A nanobody against a Rotaria regulator of chromosome condensation

An arginine in a surface loop stood out at this site, held by side chains from each of the starting nanobody's three CDRs. It belonged to the target, the regulator of chromosome condensation from Rotaria magnacalcarata, possibly represented here by a single domain. All structures and binding changes below came from computed predictions, and none was measured.

Target sequence: MIWKQISMGAEHACALTDDGIVYVWGSNDDGQCGQPSKVETVPTPRELRLDNPINAISCGYYHTALVDENGRLLLFGNNEDRQLGRSMPDKFAGPMPVSIPDKVKAVACGNQHTVVLTVNGEVLVSGMK

Starting binder sequence: QVQLVESGGGLVQAGGSLRLSCAASGFTSSYATFGWYRQAPGKEREFVAAILWKDGYTYYADSVKGRFTISRDNAKNTVYLQMNSLKPEDTAVYYCAVEDGVFTKDGESDEYWGQGTQVTVSS

Numbering ran sequentially along each chain, with no antibody scheme applied. The arginine was target Arg86, contacted by binder Thr33, Tyr59 and Glu99. Mutations always refer to the binder, and each variant was built on the running best, initially the starting design.

The first variant was p.Lys105Met/p.Ser109Tyr, in CDR3. Lys105 had formed a salt bridge with target Glu122, and Ser109 a hydrogen bond with target Arg82. The predicted annotation was affinity-neutral, and the pair was dropped. Met105 only grazed target Val123, Leu124 and Val125, while Tyr109 kept the hydrogen bond and lay against Arg82. Either the salt bridge mattered little or the added contact offset its loss.

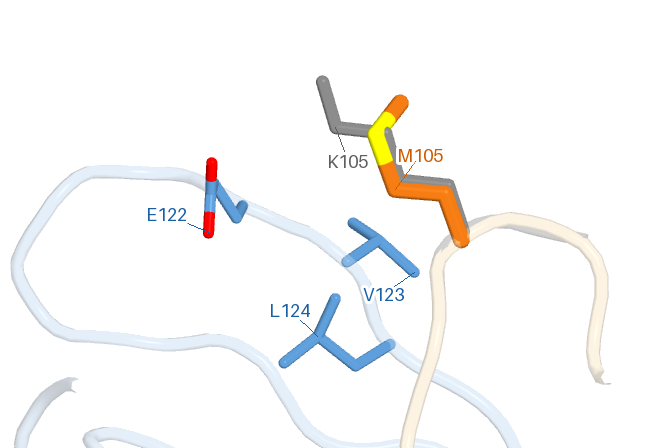
The p.Lys105Met mutation by target Glu122, Val123 and Leu124, with the old side chain gray, the new one orange and target residues blue. In every panel, a dashed line is a polar contact in that particular model; the text goes by what most predictions agree on, which may be fewer bonds.

Next came p.Lys54Tyr/p.Glu111Asp. Lys54 in CDR2 had brushed target Pro101, and Glu111 in CDR3 had hydrogen-bonded to target Ser87. The variant lost predicted affinity and was discarded. Tyr54 found no steady partner and Asp111 retained the bond, but the backbone of binder Val102 lost its hydrogen bond to target Ser126. Neither mutation could be blamed individually.

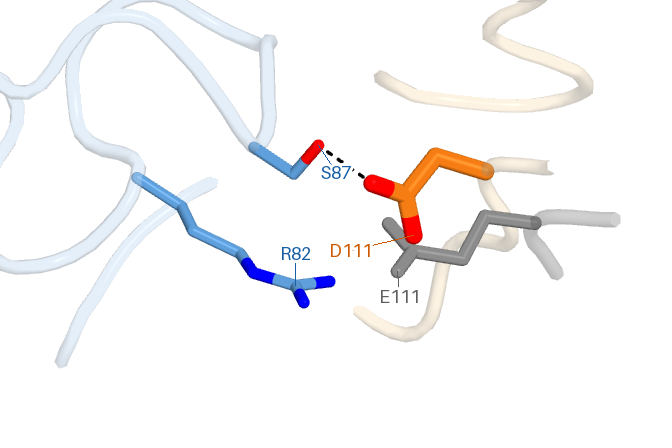
The p.Glu111Asp mutation with target Arg82 and Ser87.

In CDR2, p.Leu52Met replaced a leucine resting on target Val98 and Ser99. Computed against the running best, the outcome was negative for binding, so leucine stayed. Met52 kept both contacts and reached target Pro97, which left the decline unexplained by contacts. A flexible chain may have cost more to hold in place than a branched one.

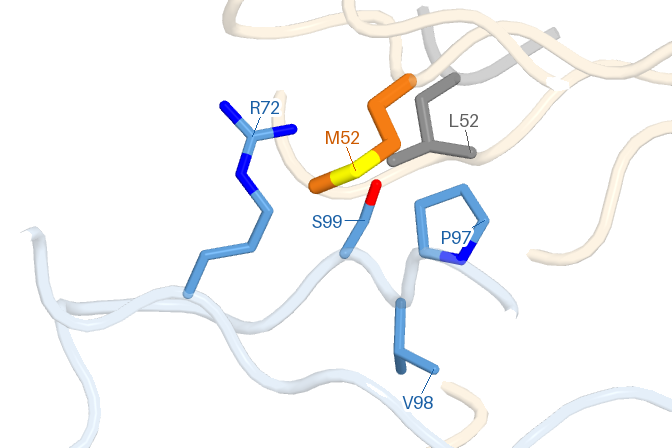
The p.Leu52Met mutation with target Arg72, Pro97, Val98 and Ser99.

The mutation p.Tyr31Trp altered a CDR1 residue that lay across target Ser99, Ile100 and Pro101 and hydrogen-bonded to the Pro101 backbone. It was predicted to be affinity-neutral and was not retained. Trp31 covered the same stretch without the hydrogen bond, suggesting that this bond was dispensable.

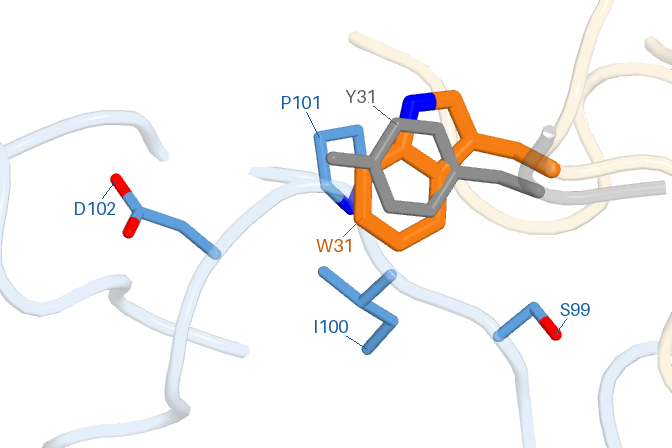
The p.Tyr31Trp mutation with target Ser99, Ile100, Pro101 and Asp102.

With p.Gly101Ala, a methyl group was added at a CDR3 position lacking any steady target contact. The variant kept its predicted affinity, and glycine remained. Ala101 found no partner either. Binder Trp113 gained contact with target Met88 while Val102 lost its bond to target Ser126, changes that may have balanced.

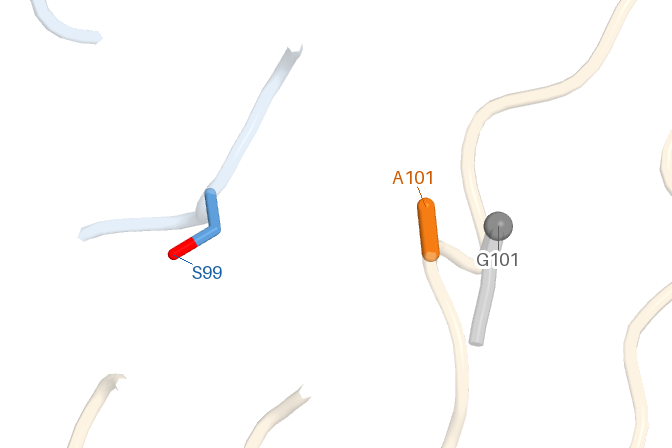
The p.Gly101Ala mutation near target Ser99.

Then p.Tyr31Thr put a small side chain in place of the ring spanning target Ser99 to Pro101. The computed outcome was flat for binding, leaving the running best unchanged. Thr31 touched only Pro101, so a large aromatic residue seemed unnecessary here.

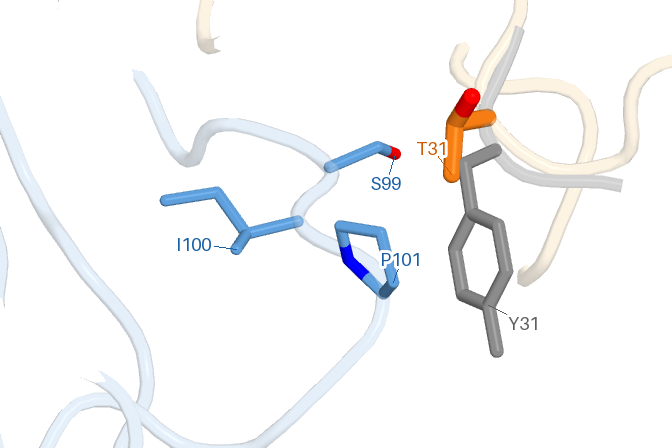
The p.Tyr31Thr mutation with target Ser99, Ile100 and Pro101.

The variant p.Tyr31Val/p.Val102Pro changed that same tyrosine together with CDR3 Val102, which sat against target Gly85 and bonded through its backbone to target Ser126. The pair was annotated as affinity-enhancing in the model and became the running best. Val31 touched target Ser99 and Pro101, and Pro102 preserved the contacts of Val102. In the framework, Tyr37 gained a hydrogen bond to target Arg86 and Arg45 reached target Met88, although both contacts had also appeared with p.Leu52Met. Proline may have stiffened the loop in a useful shape, but neither mutation was tested alone.

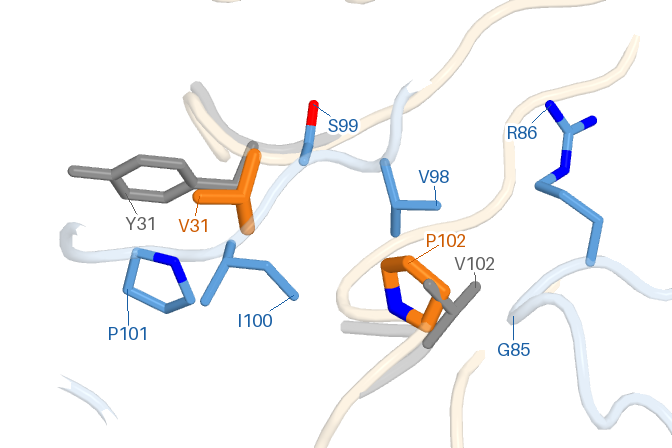
The p.Tyr31Val/p.Val102Pro mutations with target Gly85, Arg86 and Val98 through Pro101.

In CDR2, p.Tyr59Leu replaced a tyrosine that hydrogen-bonded to target Arg86 and leaned on target Phe92, Met96 and Pro97. The variant lost affinity in the prediction and was set aside. Leu59 kept the hydrophobic contacts but had no hydroxyl to offer Arg86, the likely source of the loss.

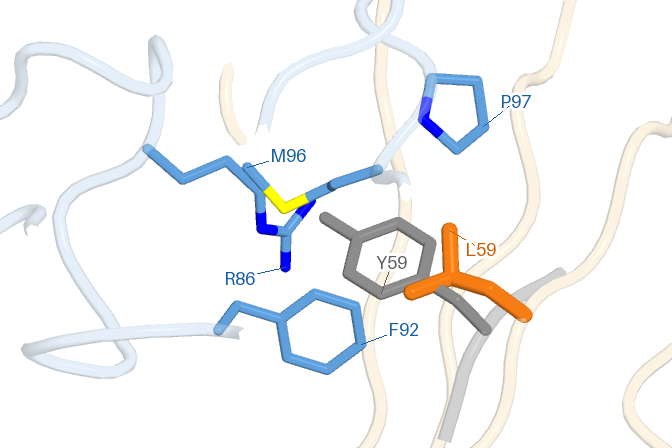
The p.Tyr59Leu mutation with target Arg86, Phe92, Met96 and Pro97.

The pair p.Tyr57Gln/p.Phe103Val followed. Tyr57 in CDR2 had rested on target Arg72 and Pro97. Phe103 in CDR3 had filled a largely hydrophobic pocket that included target Leu73, Leu75, Val98, Ile100, Val116 and Leu124. The computed outcome was strongly negative for binding, and both were rejected. Gln57 kept only Arg72, and Val103 only Ile100. The binder shifted, and its Tyr59 and Glu99 lost their bonds to target Arg86. Emptying the pocket was the probable cause, though the glutamine may have contributed.

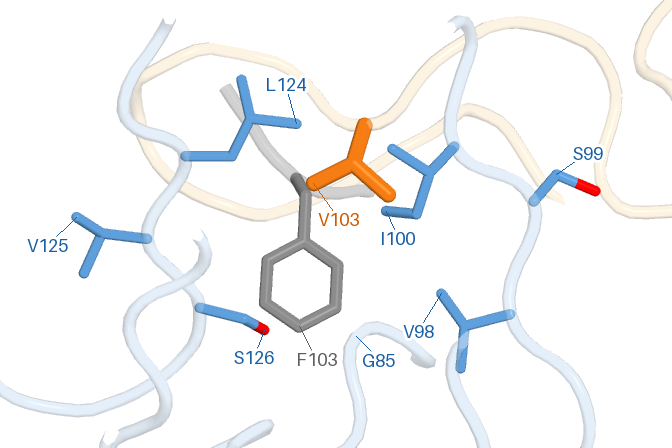
The p.Phe103Val mutation with target Gly85, Val98 through Ile100 and Leu124 through Ser126.

In p.Tyr59Trp/p.Phe103Thr, the tyrosine bonded to target Arg86 and the phenylalanine in the pocket changed together. The predicted annotation was sharply affinity-reducing, and neither was kept. Trp59 retained the hydrophobic contacts without the hydrogen bond, while Thr103 touched only target Gly85 and Arg86. A small polar side chain seemed a poor filler for the pocket, but either mutation could have accounted for much of the loss.

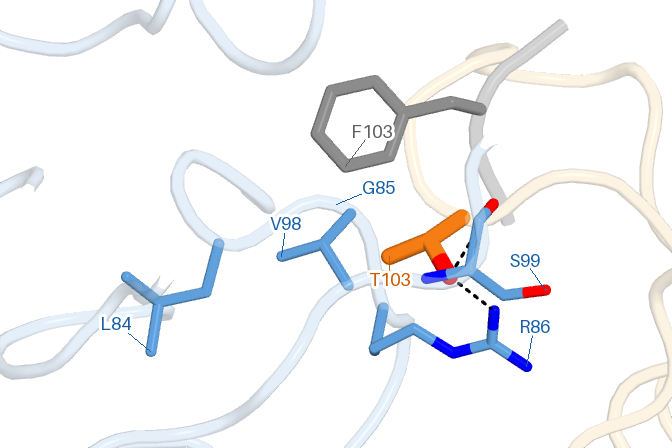
The p.Phe103Thr mutation with target Leu84, Gly85, Arg86, Val98 and Ser99, the old binder overlaid on the new pose.

The mutation p.Gly101Ala was then tried on the background carrying Val31 and Pro102, where the glycine still had no steady contact. The variant gained substantial predicted affinity and became the running best. Ala101 made only slight contact with target Arg82, too little to explain the gain. Alanine restricts the backbone more than glycine and may have settled the loop together with the neighbouring proline. The same mutation had been neutral earlier, so its predicted value depended on the background.

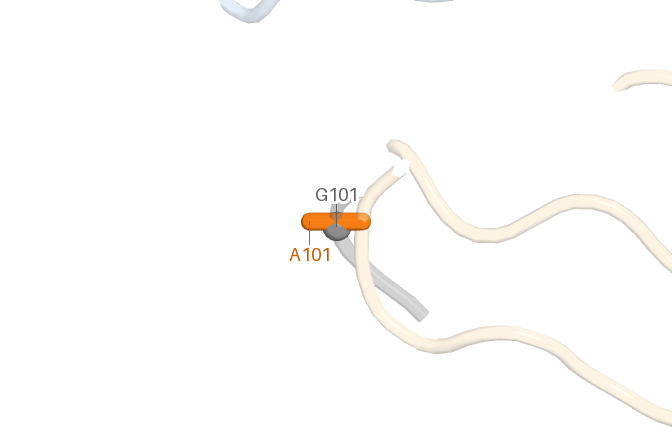
The p.Gly101Ala mutation, with no target residue close enough to be drawn.

On its own, p.Tyr59Trp replaced the tyrosine linking target Arg86 with Phe92, Met96 and Pro97. Computed against the running best, it was heavily negative for binding and was discarded. Trp59 touched Phe92 and Met96 but lost Pro97 and the Arg86 bond. Both smaller and larger replacements had now dropped that bond and fared worse, which pointed to the tyrosine hydroxyl.

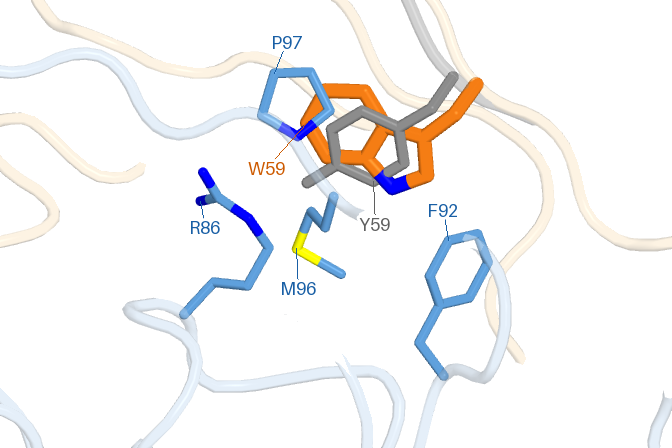
The p.Tyr59Trp mutation with target Arg86, Phe92, Met96 and Pro97.

In CDR3, p.Gly107Lys changed a glycine that lightly touched target Arg82 and Val125. It was annotated as strongly affinity-reducing in the model, and glycine stayed. Lys107 merely skimmed target Lys129. Such faint contacts explained little. The loop may have needed glycine's backbone freedom, or a positive charge may have been unwelcome near Arg82 and Lys129.

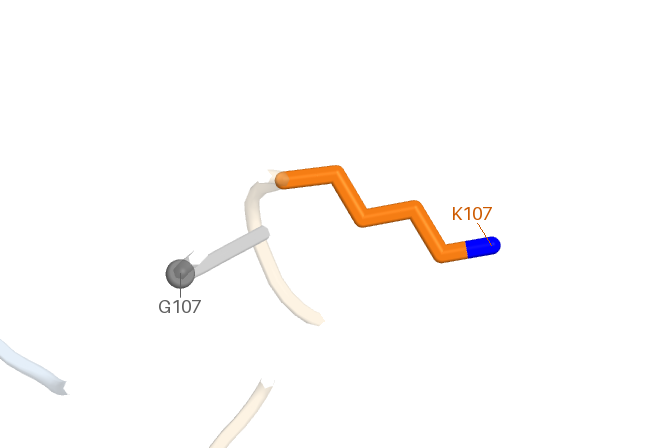
The p.Gly107Lys mutation, with the old binder overlaid on the new pose and no target residue close enough to be drawn.

Back in CDR1, p.Val31Gln replaced a valine that by now lay against target Ser99, Ile100 and Pro101. The variant lost much of its predicted affinity and was dropped. Gln31 hydrogen-bonded to Ser99 and the Ile100 backbone and still touched Pro101. Since tyrosine, tryptophan and threonine had been interchangeable on the starting background, size alone was an unlikely cause. Perhaps the new bonds did not repay the cost of fixing a flexible amide and stripping away its water.

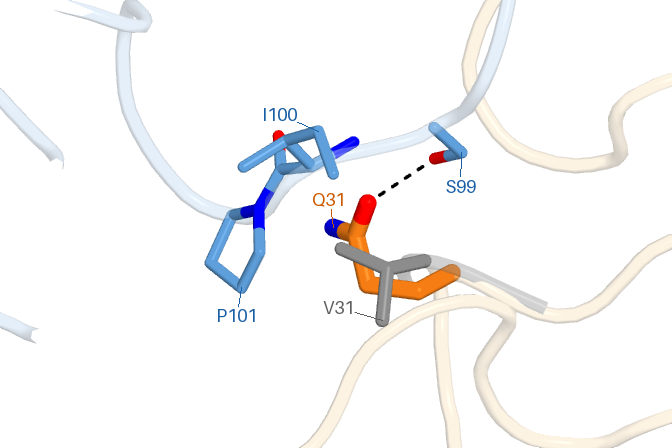
The p.Val31Gln mutation with target Ser99, Ile100 and Pro101.

The mutation p.Tyr57Arg exchanged the CDR2 ring lying on target Arg72 and Pro97. The computed outcome was positive for binding, and this became the running best. Arg57 kept both contacts despite bringing a like charge close to Arg72. Arginine side chains can stack, and the long stem could cover Pro97, but the contacts did not clearly account for the gain.

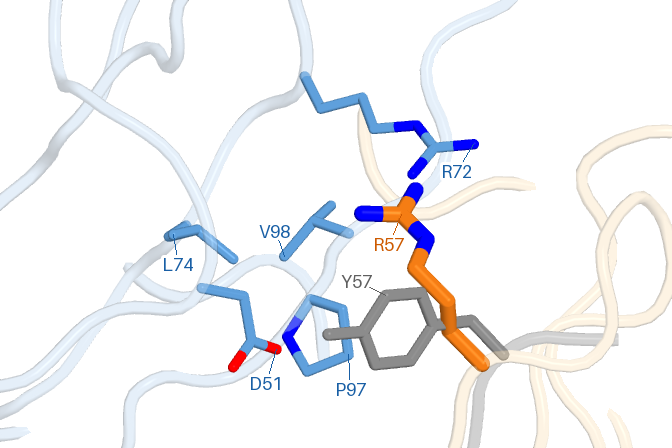
The p.Tyr57Arg mutation with target Asp51, Arg72, Leu74, Pro97 and Val98.

In CDR3, p.Ser109Pro replaced a serine now only in passing contact with target Arg82. The predicted annotation was markedly affinity-reducing, and serine was retained. Pro109 pressed against Arg82, but binder Ala101 lost a backbone hydrogen bond to that arginine and Pro102 lost contact with target Ser99. Proline at this position probably bent the loop away from its preferred shape.

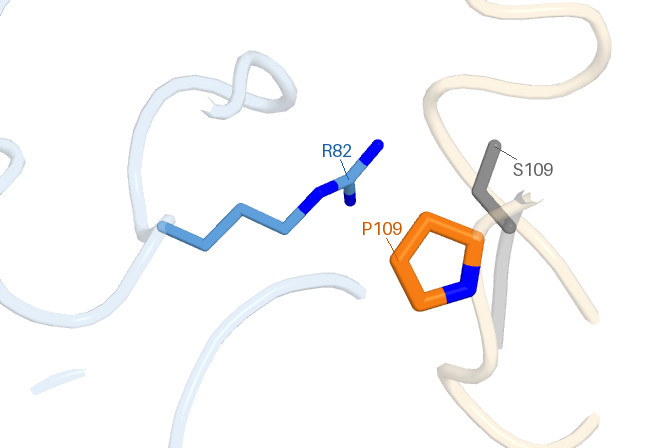
The p.Ser109Pro mutation with target Arg82.

The best design overall carried p.Tyr31Val/p.Tyr57Arg/p.Gly101Ala/p.Val102Pro. It was predicted to bind far better than the start, with a confidently modelled interface.

Final binder sequence: QVQLVESGGGLVQAGGSLRLSCAASGFTSSVATFGWYRQAPGKEREFVAAILWKDGRTYYADSVKGRFTISRDNAKNTVYLQMNSLKPEDTAVYYCAVEDAPFTKDGESDEYWGQGTQVTVSS

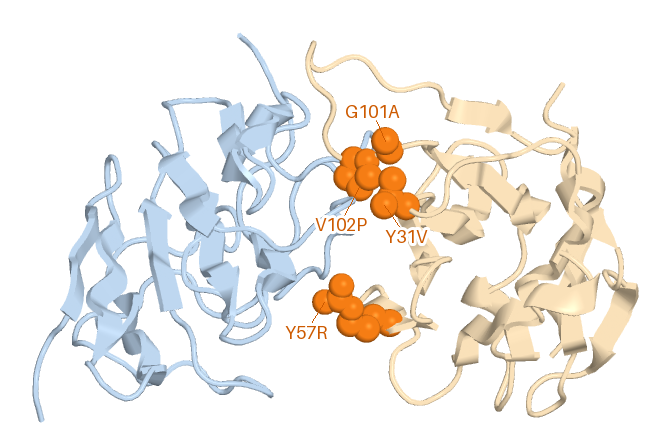
The final complex, with the target pale blue, the binder pale orange and side chains that differ from the start as orange spheres.

The predictions favored a large hydrophobic side chain at binder position 103, with phenylalanine filling the target's Leu73, Leu75, Val98 and Leu124 pocket. They also favored Tyr59, whose hydroxyl joined binder Tyr37 and Glu99 around target Arg86. Glu99 and the CDR3 backbone bonds to target Arg82, Val125 and Ser126 were prominent in the final model, though not tested in isolation. Ala101 beside Pro102 suited the loop, while Val31, Leu52 and Arg57 suited the target stretch from Pro97 to Pro101. Changes to avoid, by the same predictions, were small residues at binder position 103, losing the hydroxyl at 59, glutamine at 31, methionine at 52, lysine at 107 and proline at 109.